# Side-chain substitutions in a minibinder against a clostridial sensor histidine kinase

The target is a sensor histidine kinase from an uncultured Clostridium species, possibly just one domain of the protein. The binder is a helical miniprotein of 65 residues.

Target sequence: ERVNLKLTEDIERERNIEKERREFIELLQLTEKENSMVKCKKEYVNLTNLINEIAYELKYFIEEKSINIQIDLEKDIIVEGDSNLIKKAFTNIIKNAITHTPRGEHIIIKGELHKITVENTGVIIEKNQLAKVFDAFYRVDKSRNRKTGGTGLGLYIVKTIFDKHGNIKYKMNSKENSVEFVVEF

Starting binder sequence: QHEEQIEFLAEQVEDIPPEDREEYERKLERLRREVKGASPSEGFRLLVLFAFELELYDERARRRQ

The site has two parts. One is a target helix on which hydrophobic Phe24 and Leu28 lie beside charged Glu20 and Arg21. The other is a long target loop carrying Phe137, Arg139, Arg146 and Thr151, with helical Leu153 and Tyr156 just beyond it. In the starting design, the binder's first helix rests on the loop, while its third helix spans both parts.

All structures here are computed, so every effect on binding is a prediction and none is a measurement. Each round alters the best design so far, called the incumbent, and is judged against it.

## Round 1: Leu56 to Arg

Leu56, on the binder's third helix, packs against the target's Arg21. Changing it to Arg is predicted to stabilize the complex, and the variant becomes the incumbent. The new side chain forms a salt bridge with target Glu18, which probably outweighs its closeness to the like-charged Arg21. Elsewhere, binder Ser41 gains a hydrogen bond to target Glu32, while binder Val48 and Leu49 give up some packing.

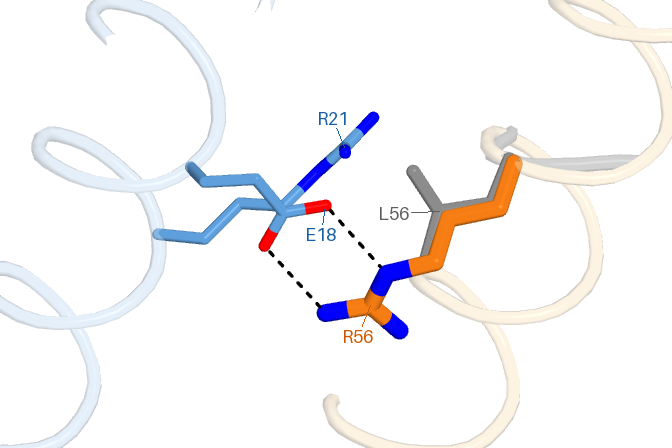
Leu56 to Arg beside target Glu18 and Arg21, with the old side chain in gray, the new one in orange and target residues in blue. Dashes in these pictures mark polar contacts in a single prediction; a bond that most other predictions lack is treated as absent in the text.

## Round 2: Asp58 to Ala and Arg63 to Glu

Both residues make salt bridges from the third helix, Asp58 to the target's Arg146 and Arg63 to its Glu14. Together the substitutions are predicted to be harmful, and they are dropped. Neither replacement keeps a steady contact, and the binder shifts, separating its Ser41 from target Glu32. Lost charge pairing is the likely cause, though this round cannot divide the cost between the positions.

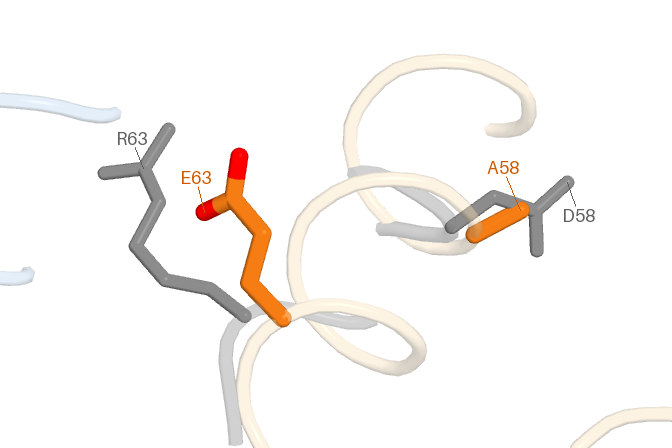
Asp58 to Ala and Arg63 to Glu, with no target residue near enough to draw.

## Round 3: Ile16 to Phe and Phe52 to Ser

Ile16 lies in a binder loop with no lasting target contact, whereas Phe52, on the third helix, packs against target Arg21, Ile25 and Leu153. The prediction is that this pair greatly destabilizes the complex, so the incumbent stays. The variant cannot be placed on the target with confidence. Exchanging a central aromatic ring for a small polar group plausibly leaves a gap, but Phe16 may also contribute.

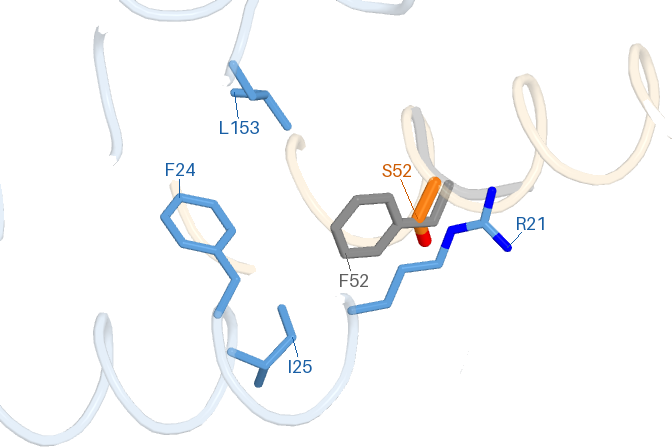
Phe52 to Ser in an overlay with target Arg21, Phe24, Ile25 and Leu153.

## Round 4: Gln5 to Asn

Gln5, on the first helix, lies against the target's Phe137. Shortening it to Asn is predicted to be harmless but brings no gain, and the incumbent is unchanged. Asn5 touches the same ring, so the contact apparently does not need the longer side chain.

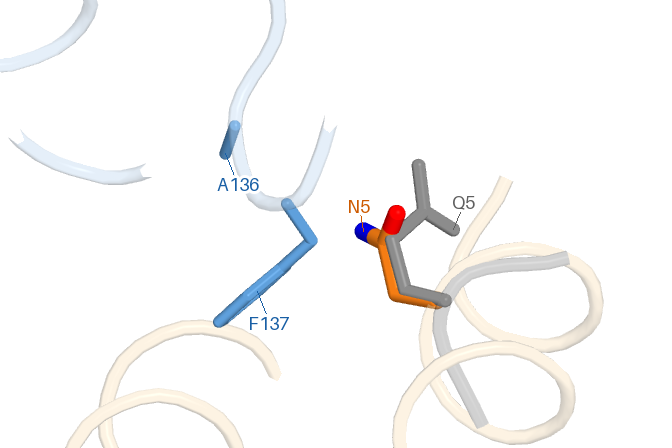
Gln5 to Asn beside target Ala136 and Phe137.

## Round 5: Gln5 to Val and Arg45 to Gln

Gln5 touches target Phe137, while Arg45, on the third helix, packs on target Gln29 and pairs with Glu32. This combination is predicted to destabilize the complex and is set aside. Val5 still meets Phe137, but Gln45 only grazes target Leu28 and Glu32. The binder moves, and its Val48 and Phe52 leave target Ile25. The missing salt bridge is a reasonable suspect, although neither substitution is tested alone.

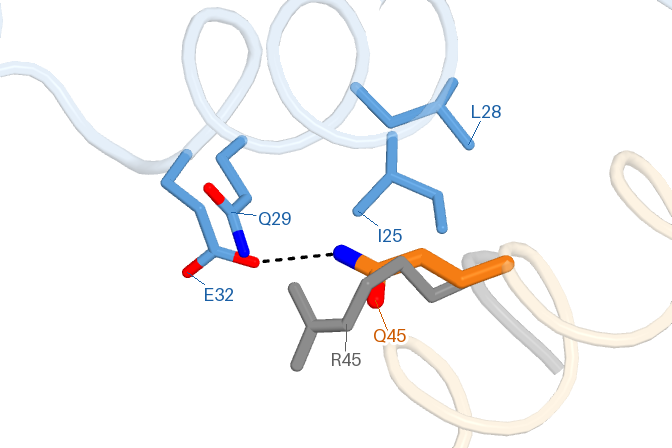
Arg45 to Gln among target Ile25, Leu28, Gln29 and Glu32.

## Round 6: Glu59 to Lys

In the incumbent, Glu59 of the third helix forms a salt bridge with the target's Arg21. Reversing its charge is predicted to be harmful, and Glu is retained. Lys59 finds no consistent partner, probably because a positive side chain cannot replace an acid opposite an arginine.

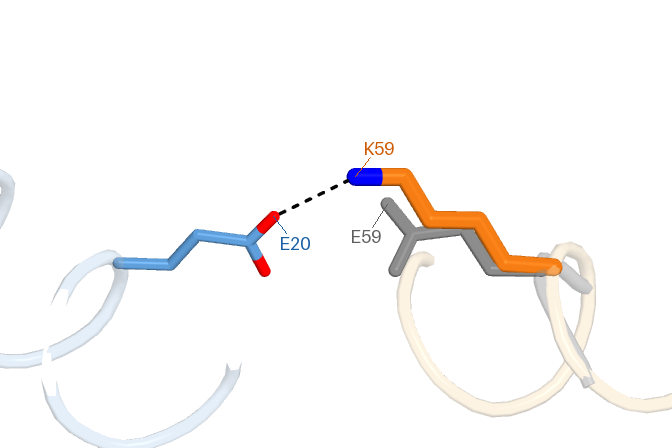
Glu59 to Lys near target Glu20.

## Round 7: Leu9 to Phe

Leu9 packs against target Phe137 from the first helix. With Phe in its place, the complex is predicted to be destabilized, and the variant is discarded. The new ring hardly reaches Phe137, and in the shifted pose binder Phe8 loses that residue too. A new salt bridge from binder Glu53 to target Arg21 does not make up the difference. The bulkier, more rigid ring seems to fit this space less well than leucine.

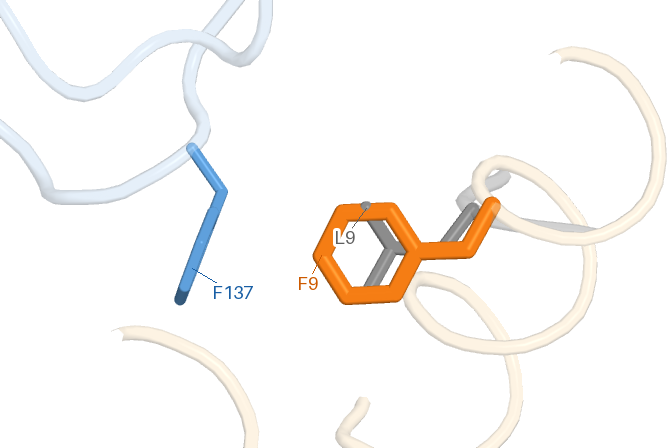
Leu9 to Phe beside target Phe137.

## Round 8: Arg62 to Phe

Arg62, late in the third helix, rests against the target's Lys147. The substitution is predicted to be harmful and is not kept. Phe62 packs on a different patch, target Tyr60, Phe61 and Glu64, while the binder shifts and its Ser41 and Phe44 lose target Glu32 and Leu28, respectively. The new aromatic contacts may come at the expense of the fit at the helix's other end.

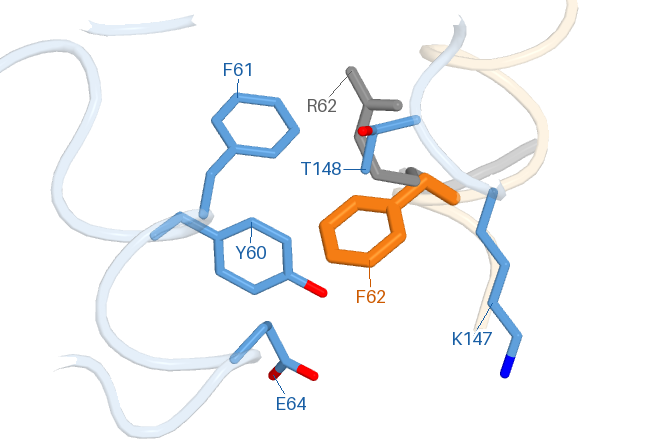
Arg62 to Phe with target Tyr60, Phe61, Glu64, Lys147 and Thr148.

## Round 9: Leu9 to Phe and Phe44 to Tyr

Leu9 touches target Phe137, and Phe44, on the third helix, nestles among target Leu28, Ala136, Phe137 and Tyr156. Changing both is predicted to be severely harmful, leaving the incumbent in place. No reliable binding arrangement emerges. Since Phe9 alone costs less, Tyr44 appears to add damage, at least in this pairing, perhaps by pushing a hydroxyl into a largely nonpolar pocket.

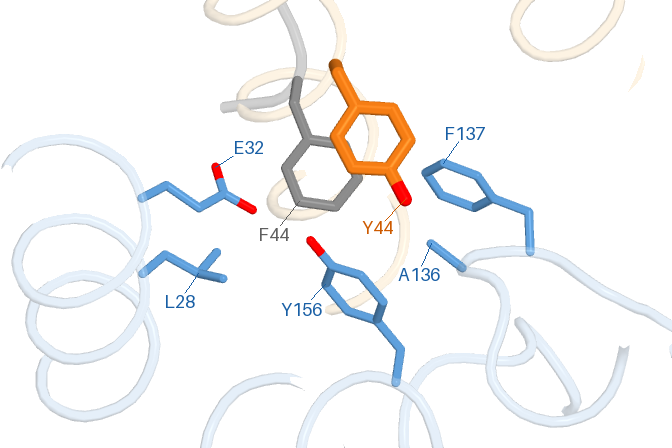
Phe44 to Tyr among target Leu28, Glu32, Ala136, Phe137 and Tyr156.

## Round 10: Asp58 to Thr

Here Asp58, the partner of target Arg146, changes alone. Thr is predicted to destabilize the complex, so Asp stays. The neutral side chain holds no steady contact, and the binder shifts, with its Phe8 leaving target Phe137 and its Ser41 leaving Glu32. This suggests that the salt bridge helps hold the incumbent's pose.

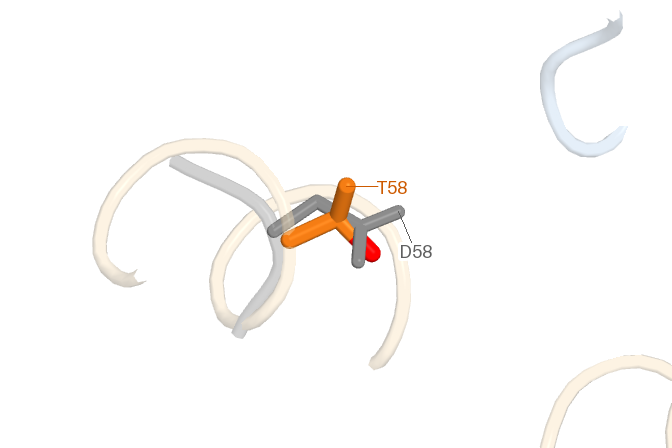
Asp58 to Thr, with no target residue within drawing range.

## Round 11: Asp58 to Ser

The same partner of target Arg146 now becomes a small, unbranched polar residue. Ser is predicted to be harmful as well and is rejected. It has no lasting partner, and the pose again moves. Ala, Thr and Ser differ in shape and polarity, yet all lose the bridge, which points to the missing carboxylate as the common cause.

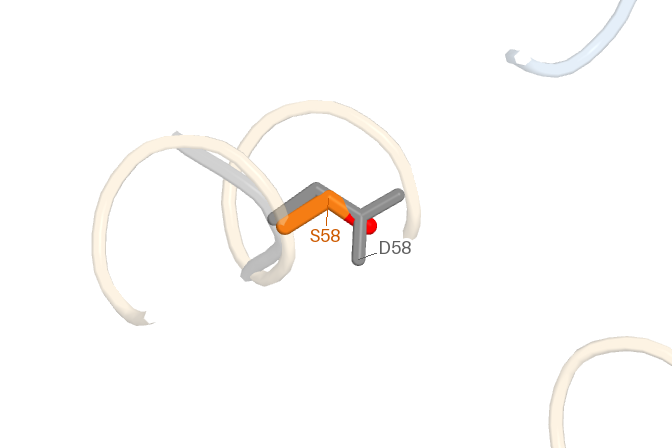
Asp58 to Ser, with no target residue close enough to show.

## Round 12: Phe8 to Tyr

Phe8, on the first helix, packs against the target's Phe137 and Arg139. Adding a hydroxyl is predicted to be helpful, and this design takes over as incumbent. Tyr8 hydrogen-bonds to target Asp135 and packs on Asp135, Phe137 and Tyr138, while binder Glu11 gains a salt bridge with target Lys142. Tyrosine probably suits this position because it preserves aromatic packing and has a polar partner within reach, which Tyr44 may have lacked.

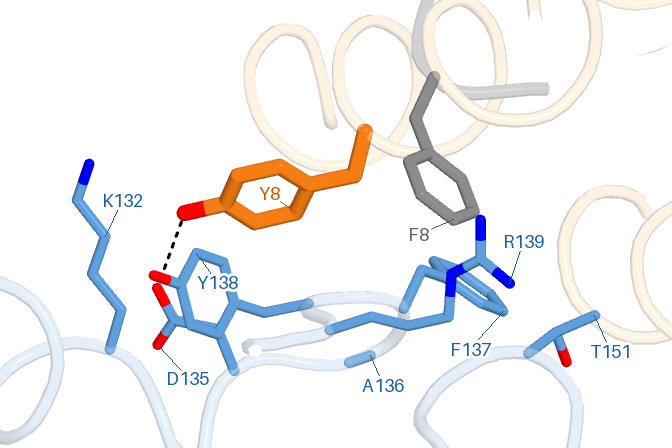
Phe8 to Tyr along the target loop, including Asp135, Phe137, Tyr138 and Arg139.

## Round 13: Gln5 to Asn and Leu49 to Asp

Gln5 now touches target Ala136 and Phe137, while Leu49, on the third helix, merely brushes target Ile25. The pair is predicted to stabilize the complex, and both substitutions are carried forward. Asn5 keeps Phe137, and Asp49 forms a salt bridge with target Arg21. Binder Phe44 and Phe52 gain packing, although binder Asp15 loses a bridge to target Arg139. Because Asn5 alone made no difference earlier, Asp49 is the likelier source of the gain, but that comparison predates Tyr8.

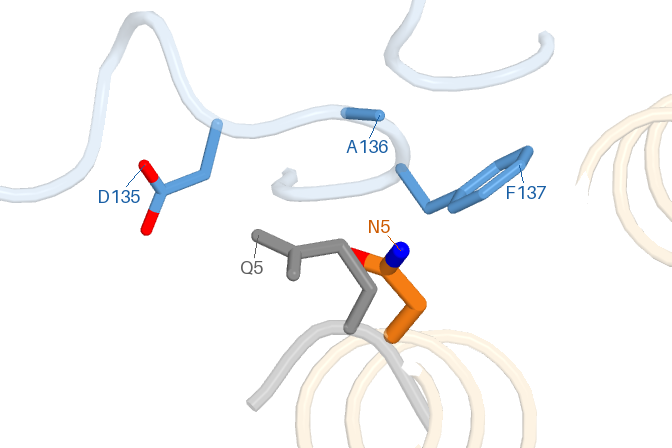
Gln5 to Asn beside target Asp135, Ala136 and Phe137.

## Round 14: Asp15 to Glu

Asp15, at the end of the first helix, makes only glancing contact with target Lys142 and Arg146. Lengthening it is predicted to be harmless, with no advantage, so Asp remains. Glu15 forms salt bridges with target Arg139 and Arg144 and packs on Lys142 and Arg144. These contacts do not explain the flat result, though exposed charge pairs often contribute little in water.

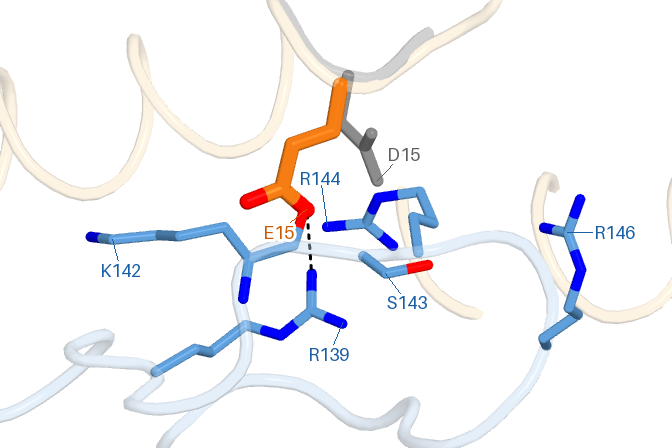
Asp15 to Glu near target Arg139, Lys142, Ser143, Arg144 and Arg146.

## Round 15: His2 to Phe

His2 sits in the loop at the binder's amino terminus and has no steady target contact. Phe here is predicted to be helpful, giving a new incumbent. It makes no steady contact either. Binder Asn5 gains a hydrogen bond to the backbone of target Ala136, while binder Gln12 loses one to the backbone of Thr151. The contacts leave the benefit unexplained, and it may be indirect.

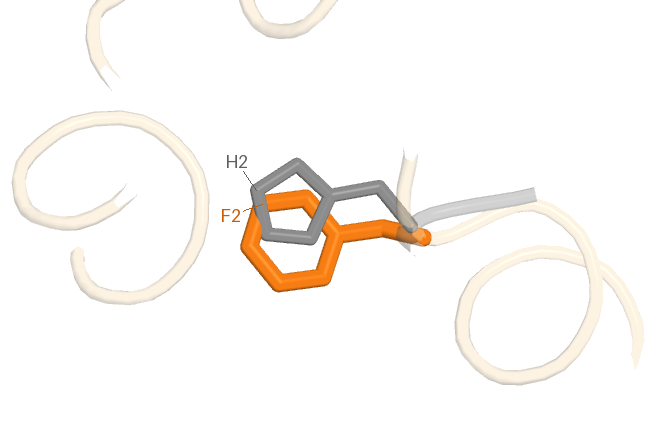
His2 to Phe, with no target residue near enough to appear.

## Round 16: Ile16 to Val

Ile16, in the loop after the first helix, still has no regular partner on the target. Trimming it to Val is predicted to be harmless, and the incumbent stands. Val16 also stays out of the interface, as fits a conservative change at a peripheral position.

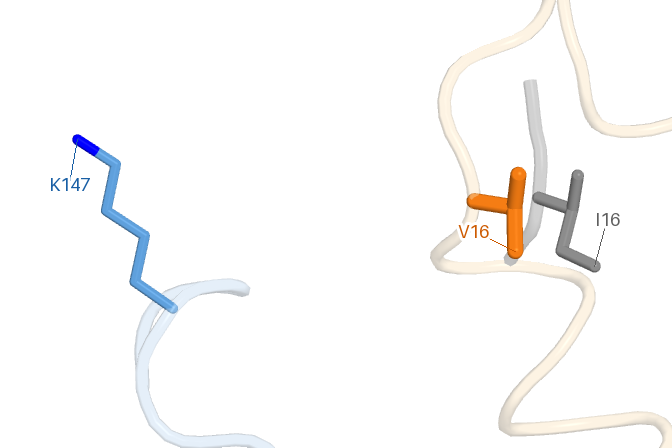
Ile16 to Val near target Lys147.

## Round 17: Gln12 to Ser

From the first helix, Gln12 hydrogen-bonds to the backbone of target Phe137 and packs on Arg139. Ser is predicted neither to stabilize nor to destabilize the complex, and it is not adopted. Those contacts give way to a backbone hydrogen bond with target Arg146, so one polar interaction may be compensating for another.

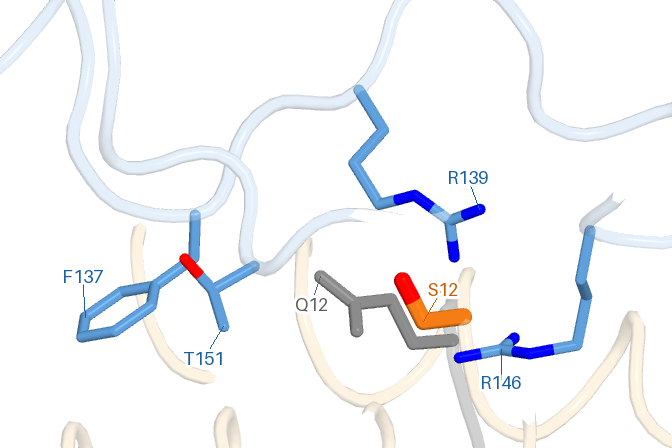
Gln12 to Ser among target Phe137, Arg139, Arg146 and Thr151.

## The resulting design

The best design is the incumbent from round 15, which carries His2 to Phe, Gln5 to Asn, Phe8 to Tyr, Leu49 to Asp and Leu56 to Arg. Its complex is predicted to be far more stable than the starting one, and the interface is modelled with confidence.

Final binder sequence: QFEENIEYLAEQVEDIPPEDREEYERKLERLRREVKGASPSEGFRLLVDFAFELERYDERARRRQ

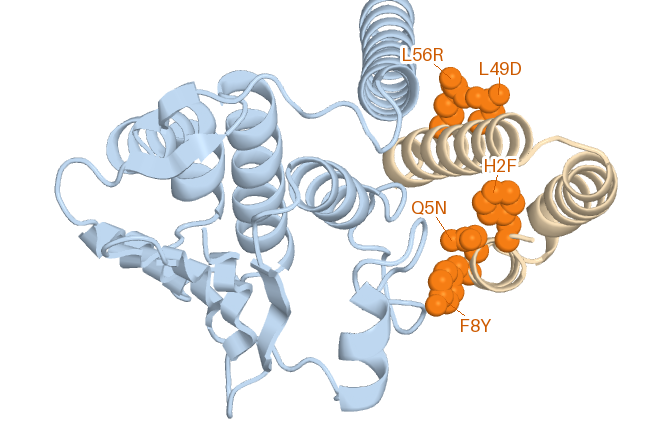
The whole final complex, with the target in pale blue, the binder in pale orange and the side chains that differ from the start as orange spheres.

## What this target asks of a binder

The predictions favor a hydrophobic center built around the target's Phe137 and Phe24. Binder Leu9, Phe44, Leu47, Val48 and Ala51 surround Phe137, with Phe44 and Val48 also reaching Phe24, and binder Phe52 covers target Thr151 and Leu153. On the target loop, the models prefer an aromatic residue at binder position 8 that can hydrogen-bond to Asp135.

Around this center they favor complementary charges: Arg at binder position 56 for target Glu14 and Glu18, and, less certainly, Asp at 49 for target Arg21. Binder Asp58 and Glu59 are best kept acidic, although their earlier salt bridges are absent from the final model. Phe at binder position 2 is favored for unclear reasons, and positions 5, 12, 15 and 16 tolerate the small changes tried singly.

The predictions argue against Phe at binder position 9 or 62, a neutral residue at 58 and Lys at 59. Tyr44, Ser52, Gln45 and Glu63 also warrant caution, though each appears only alongside another substitution. Added contacts alone do not ensure a predicted gain, and every variant that shifts the binder's pose fares worse than its incumbent.